# A minibinder against an N-acetyltransferase domain

The binder covered a surface of strands, loops and flanking helices on an N-acetyltransferase domain-containing protein from Pseudomonadota.

Target sequence: MPTELQFVWSGLDGLAPRDLYAMLKLRVDTFVVEQNCPYPELDGKDQDALHLRVLEDGELAAYLRVLPPVDDGPAQIGRVIVAPSHRGRKVGEKIMHEAIAHCRAHFPDRDIALSAQSHLKAFYGAFGFAPVSEEYVEDGIPHIDMRLAA

Starting binder, 91 residues: SSEAEIERRIAELAEEILEAAARDYRERSGKKLSPELLEEIKAAIKRALRRNVGNPPAAYKAVYEEGVKVYPDEDFAEALSDILADYFIQR

Predicted starting complex, target first:
């Protein structure tokens, strides 16, 4: 039985310690452990970010981070994850729709940017993101920068 | 053994991905994939996963490309891409 997904926005200080731990564990388990990529995943940007958690029955189903615009720059979406237990249900599409709606509501005149692994170009393209760079390699993986116009 | 466990995990993941994609494909197109085509796509997904153990981004790319090569239907390609996004999302 599908239950309702709950979308929860918070700054870092609004996360209870156990919720913060679960969020960071999901990020490290995915981007460092699962992707076999040792790097400092906690990059010093979380304290000024907006954190979106998707919960199902209190269980963390998905996550992403929004860095608010600085100066004339865009909002930046990153750290997009669907928890292993919730994959195959298009939760990734749902969390992206929520994040875009939130950015448009809170930063209405700003583009939204992300650095996409190149194989996800079509996925992000379906939301209206368009490439704005050539492909480049980061951590051994081809990437492309994409923007969704305001 | 370790190799047998890896192969079991590949088979489970391939089945999970294909089942989800086939379900989404039916919802958007109204079409069912034949049992023969499902087995062919599953075999392609397994090969893609096997060649890319330990490299999830490459695995995603290979699964998408090999799956669509077997069945180059536009609605199926979109279904597979949408399902795979959950598995290989960007940092």

On one side of the site, the target's R87 to G92 segment formed a loop running into a helix, and faced binder helices 1 and 4. In the middle, target strands carrying V80 and Q117 received the binder's C-terminal tail, with target F31 and Y39 alongside. On the other side, target H119, L120 and F123 met binder helices 3 and 4.

All structures and binding outcomes here were computed, not measured. Each mutant was compared with the parent sequence, meaning the best design at that point.

## Helix contacts and the end of the tail

Think of Y60F as a neutral substitution for predicted binding. In helix 3, the binder's Y60 had rested against target H119 and L120, whereas phenylalanine, which lacks the hydroxyl, made no lasting contact with the target. Losing that packing at no evident cost suggested that it contributed little. The parent sequence kept its tyrosine.

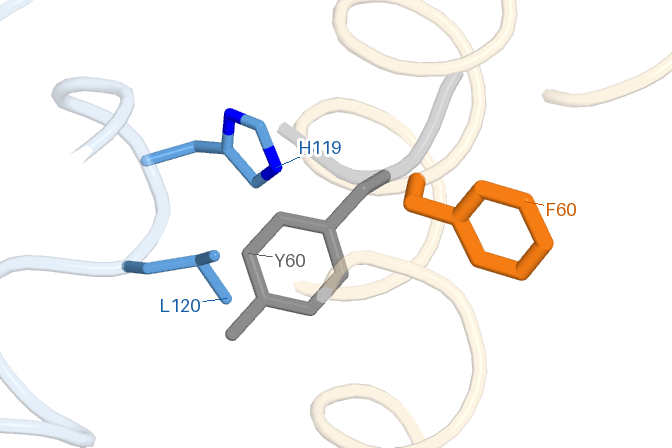
Y60F beside target H119 and L120, with the old side chain in gray, the new one in orange and target residues in blue. Here and below, any dashes link polar atoms that lie close in one sampled model; a bond that most other predictions lack is treated as absent in the text.

When the binder carried Y60W, its predicted affinity held steady. The larger indole ring only grazed target H119 and did not reproduce the tyrosine's packing against target L120. Extra aromatic surface apparently found nothing useful to cover, and the substitution was not kept.

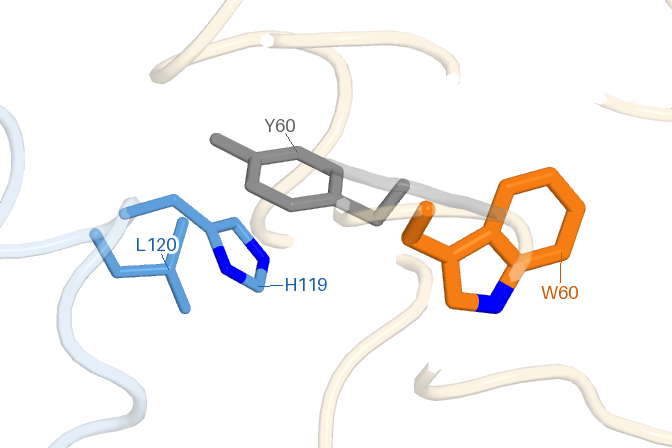
Y60W with target H119 and L120.

In the presence of A20I and R91A, modelled binding appeared diminished. Binder A20 had sat against target G88, while binder R91 had lain against target F31 and Y39 and formed a salt bridge with target D139. The mutant could not be placed reliably, so its contacts were unknown. A branched isoleucine may have crowded the target loop, or alanine may have left the aromatic patch uncovered. The two effects could not be separated, and both substitutions were dropped.

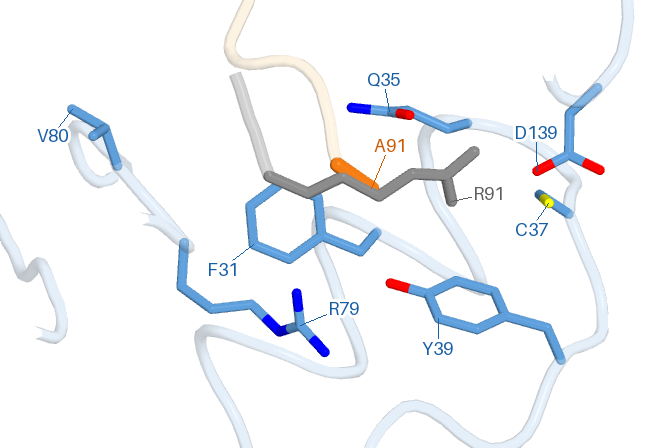
R91A among target residues including F31, Y39, R79 and D139.

Predicted affinity for the D86L mutant went down sharply. From helix 4, the binder's aspartate had touched target V82, R87 and K90 and hydrogen-bonded to the target backbone from G88 through G92. Where a loop enters a helix, exposed backbone NH groups can form a nest for a negative charge. Leucine is of similar size but cannot accept those hydrogen bonds, which probably explained the loss. No dependable bound structure emerged, and D86 stayed.

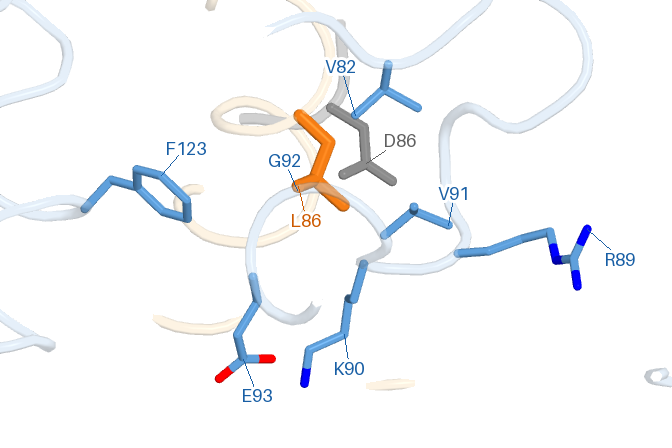
D86L, laid onto the earlier design's pose, with target V82, R89 to E93 and F123.

E16L in the binder was predicted to be on par with the parent sequence. The helix 1 glutamate had only brushed target R87, and leucine found no regular partner. Binder D86 gained packing against target G88 without any evident benefit. Position 16 seemed peripheral, and the starting design remained the parent sequence.

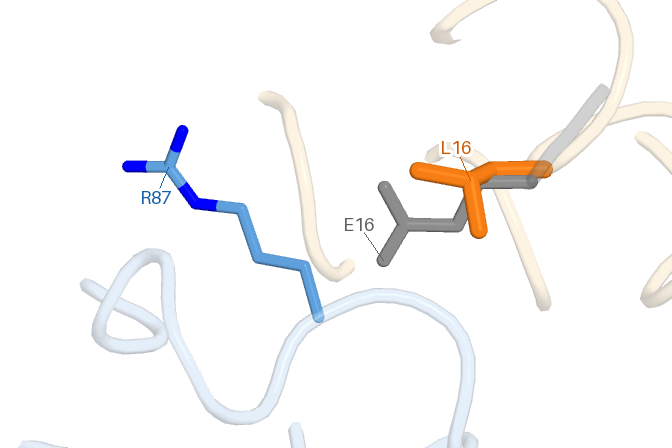
E16L near target R87.

## The tail against the central strands

Think of Q90D as an upgrade to predicted binding. The binder's glutamine had hydrogen-bonded to the backbone of target S115 and leaned on target Q117 and Y124. The shorter aspartate hydrogen-bonded to target Y124 and the target Q117 backbone, and packed against target A116. Its own backbone paired with that of target R79 and V80, and neighboring binder R91 also gained backbone hydrogen bonds to target R79.

A better seating of the tail along the strand plausibly accounted for the gain, despite lost packing between binder D82 and target K90. Q90D entered the parent sequence.

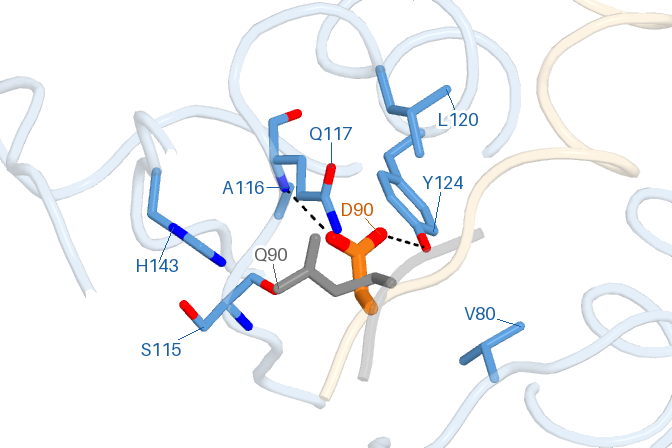
Q90D among target residues including V80, S115, A116, Q117 and Y124.

When the binder carried I89V and R91D, its computed affinity held steady. Valine kept isoleucine's contacts with target F31 and I81 and reached target T30 and Q35, but lost those with target V80 and Q117. Aspartate at binder position 91 retained target F31 and a backbone hydrogen bond to target R79, while giving up target C37, Y39 and the D139 salt bridge. That bridge therefore looked dispensable, unless the valine compensated for it. Neither substitution was carried forward.

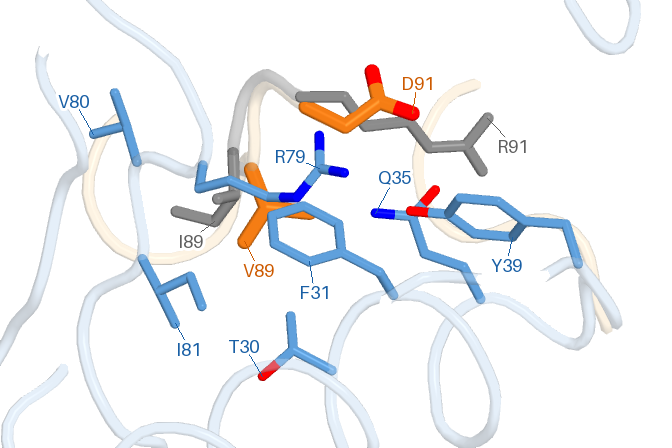
I89V and R91D with target T30, F31, Q35, Y39 and R79 to I81.

In the presence of D90E, modelled binding appeared unaffected. Glutamate preserved the backbone pairing with target R79 and V80, along with the hydrogen bonds to target Y124 and the target Q117 backbone, and added packing against V80. The site seemed to have room for an extra methylene without rewarding it, so D90 remained.

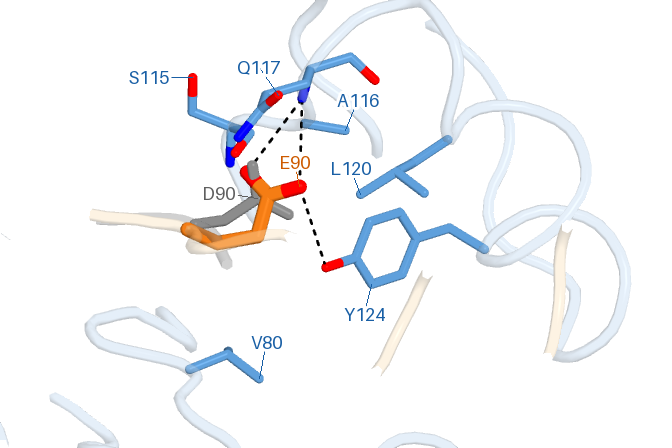
D90E with target V80, S115 to Q117, L120 and Y124.

## Helices 3 and 4 on the flanks of the site

Predicted affinity for the mutant with P56T and Y60E went down. Threonine touched target Q35 as proline had. Glutamate hydrogen-bonded to target H119, where tyrosine had only skimmed target H119 and E34, but binder D90 lost its backbone pairing with target R79. The local contacts did not explain the decline. A carboxylate near target E34, or the loss of a proline that stiffened the start of helix 3, might have disturbed the fit. The pair was set aside.

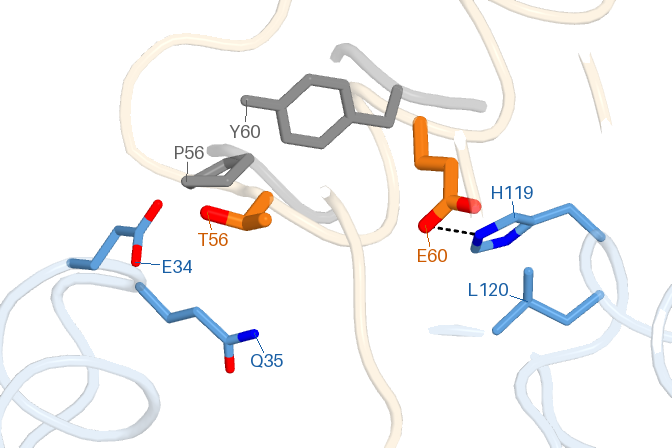
P56T and Y60E with target E34, Q35, H119 and L120.

D86E gave what was expected to be a poorer binder than the parent sequence. Glutamate kept the charge and most of aspartate's hydrogen bonds, but lost the one to the backbone of target R89. Binder I83 and Y87 also came away from target K90 and G88, respectively, although binder R23 gained a hydrogen bond to the target G88 backbone. The longer side chain probably fitted the nest less exactly and shifted its neighbors. Aspartate was retained.

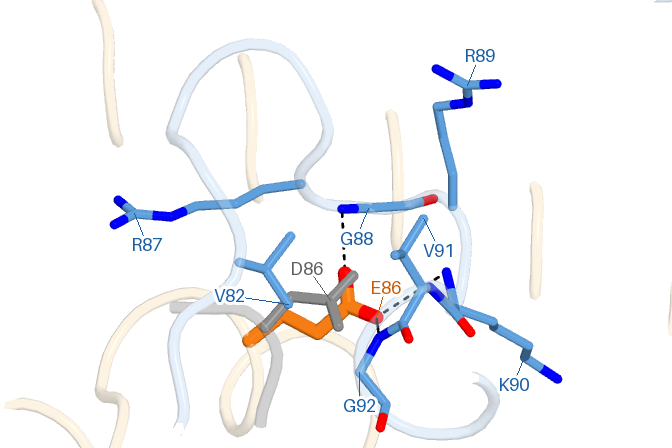
D86E with target V82 and R87 to G92.

Think of K61H with E78Q as a large upgrade to predicted binding. Histidine kept lysine's contact with target H119 and also reached target P142. Binder E78 had had no stable partner on the target, whereas glutamine lay against target A122 and hydrogen-bonded to its backbone. Nearby, binder Y64 met target H119, and binder S81 gained hydrogen bonds to the backbone of target H119 and F123.

An amide can donate a hydrogen bond to a carbonyl, which a carboxylate cannot, and an imidazole offers a flat face to proline. Either could have drawn the helices closer to the target, but neither substitution was tested alone. Both joined the parent sequence.

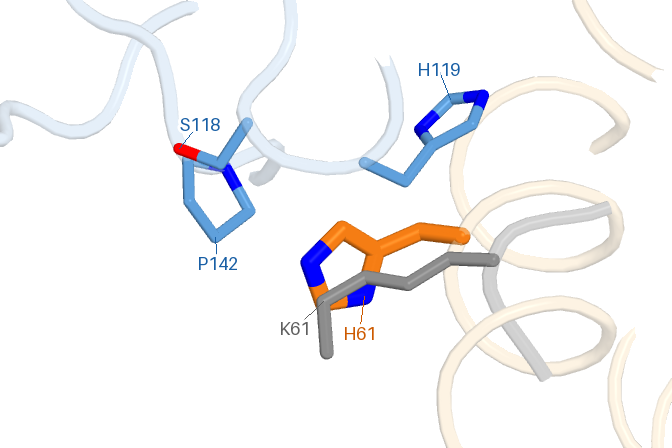
K61H with target S118, H119 and P142.

## The C-terminal segment and the rim at target H119

When the binder carried D90N, its predicted affinity held steady. Asparagine maintained the backbone pairing with target R79 and V80 and the hydrogen bond to target Y124, while its side chain exchanged the backbone of target Q117 for that of S115. A negative charge thus seemed unnecessary here. The parent sequence was unchanged.

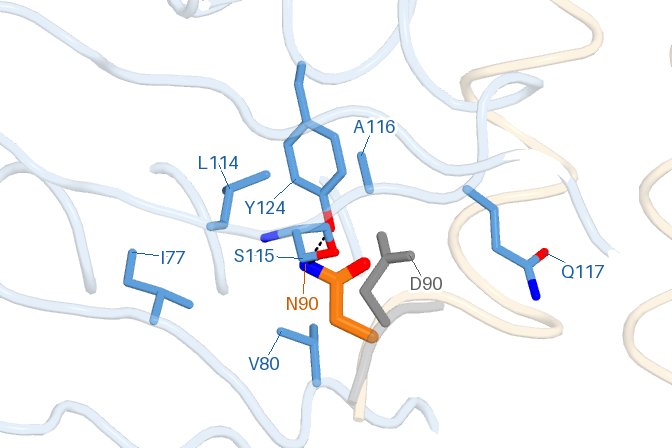
D90N among target residues including V80, S115, Q117 and Y124.

In the presence of D86L, now tested on the updated parent sequence, modelled binding appeared greatly diminished. Leucine kept only a hydrogen bond from its backbone to target R87, and the network with target G88 through G92 disappeared. Binder A20 and D24 also lost their packing against target G88 and K90, respectively. The contacts acquired elsewhere apparently could not replace this anchor, and the mutant was discarded.

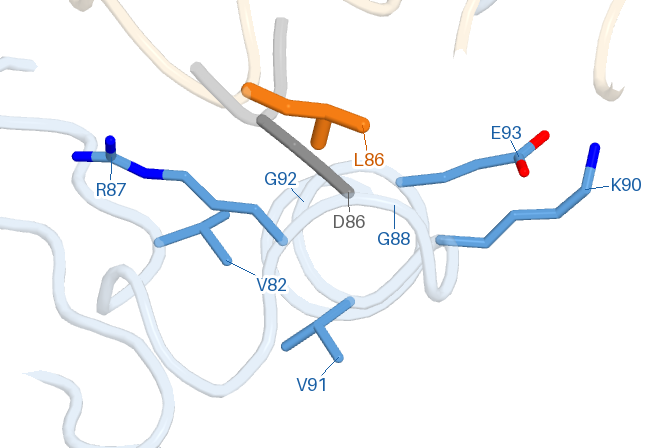
D86L with target V82, R87, G88 and K90 to E93.

Predicted affinity for the F88S mutant went up. Phenylalanine, at the start of the binder's tail, had lain against target Q35 and Q117. Serine instead contacted target H119 and L120 and hydrogen-bonded to the histidine. Binder I89 now reached target Q35, and binder D90 gained a hydrogen bond to the target Q117 side chain. Removing the ring may have opened this polar patch to the rest of the tail. F88S was carried forward.

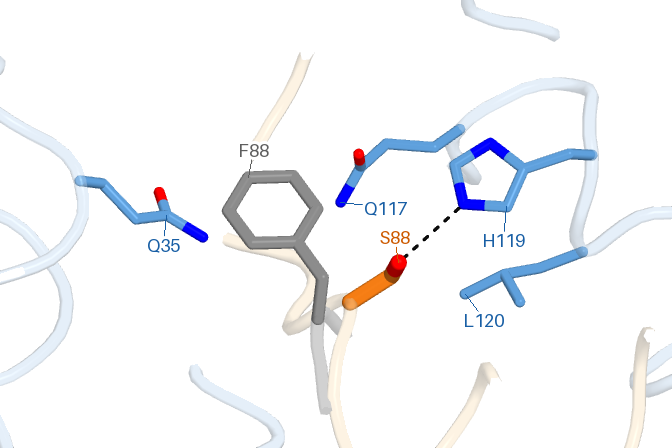
F88S with target Q35, Q117, H119 and L120.

I89A gave what was predicted to be a better binder than the parent sequence. Alanine gave up isoleucine's packing against target T30, Q35 and V80, but still touched target F31 and I81, and its backbone now hydrogen-bonded to target Q35 as well as Q117. The backbone of binder S88 also bonded to target Q117, and binder R91 reached target C37. The small side chain probably let the main chain settle closer. Valine, neutral earlier alongside R91D, had kept the branching that alanine removed. I89A joined the parent sequence.

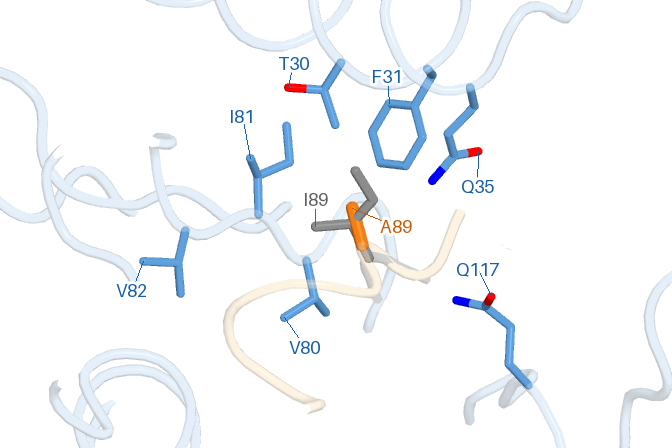
I89A with target T30, F31, Q35, V80 to V82 and Q117.

Think of D90Q, a return to the starting residue, as neutral for predicted binding. Glutamine lost aspartate's hydrogen bonds to the side chains of target Q117 and Y124, but bonded to the backbone of target S115 and Q117. Unlike in the starting design, it also had the backbone pairing with target R79 and V80. The intervening substitutions may have seated the tail well enough to erase aspartate's earlier advantage. D90 stayed.

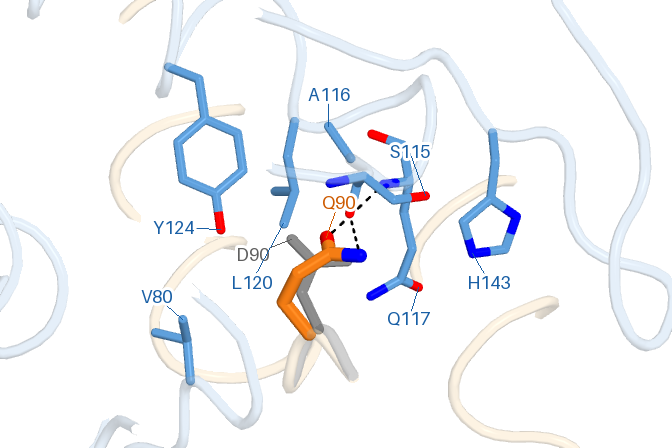
D90Q among target residues including V80, S115, A116, Q117 and Y124.

When the binder carried H61Y, its computed affinity held steady. Tyrosine lay against target H119 and P142 just as histidine had, suggesting that either ring could serve. The parent sequence kept H61.

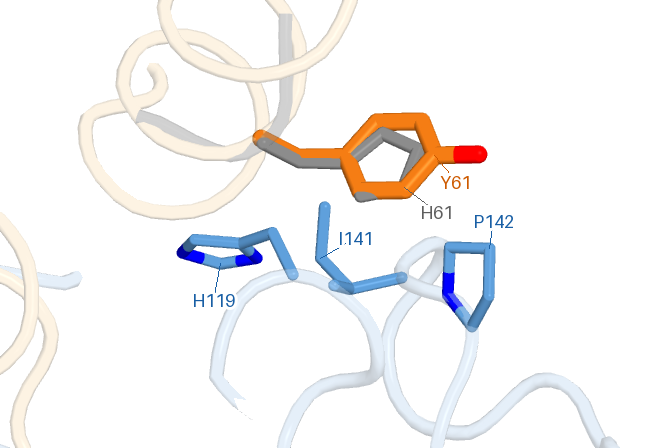
H61Y with target H119, I141 and P142.

## The whole interface

The best design carried K61H, E78Q, F88S, I89A and Q90D. It was predicted to bind far better than the start, and its interface was modelled with confidence.

Final binder sequence: SSEAEIERRIAELAEEILEAAARDYRERSGKKLSPELLEEIKAAIKRALRRNVGNPPAAYHAVYEEGVKVYPDEDFAQALSDILADYSADR

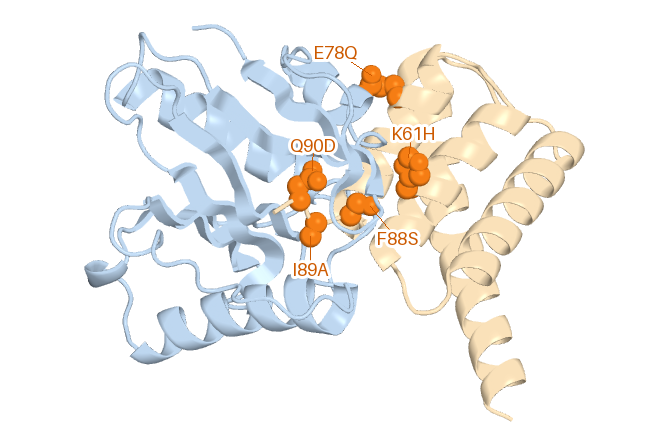
The final complex, with the target in pale blue, the binder in pale orange and side chains that differ from the start as orange spheres.

Above all, the predictions favored aspartate at binder position 86, facing the backbone of target G88 to G92. Both chemistry and length seemed to matter, since glutamate fared worse and leucine far worse.

In the binder's tail, they favored small residues, serine at 88 and alanine at 89, over bulky hydrophobic ones. Position 90 accepted acids and amides alike when its backbone paired with target R79 and V80, although aspartate outperformed glutamine in the starting background. Binder R91 covered target F31 and Y39, but its salt bridge was not shown to be essential.

Beside target H119, P142 and A122, the predictions favored a histidine or tyrosine ring at binder position 61 together with glutamine at 78. Other aromatics at binder position 60 and leucine at 16 offered no modelled gain. The combinations to avoid were A20I with R91A and P56T with Y60E, with the responsible substitution unresolved in each.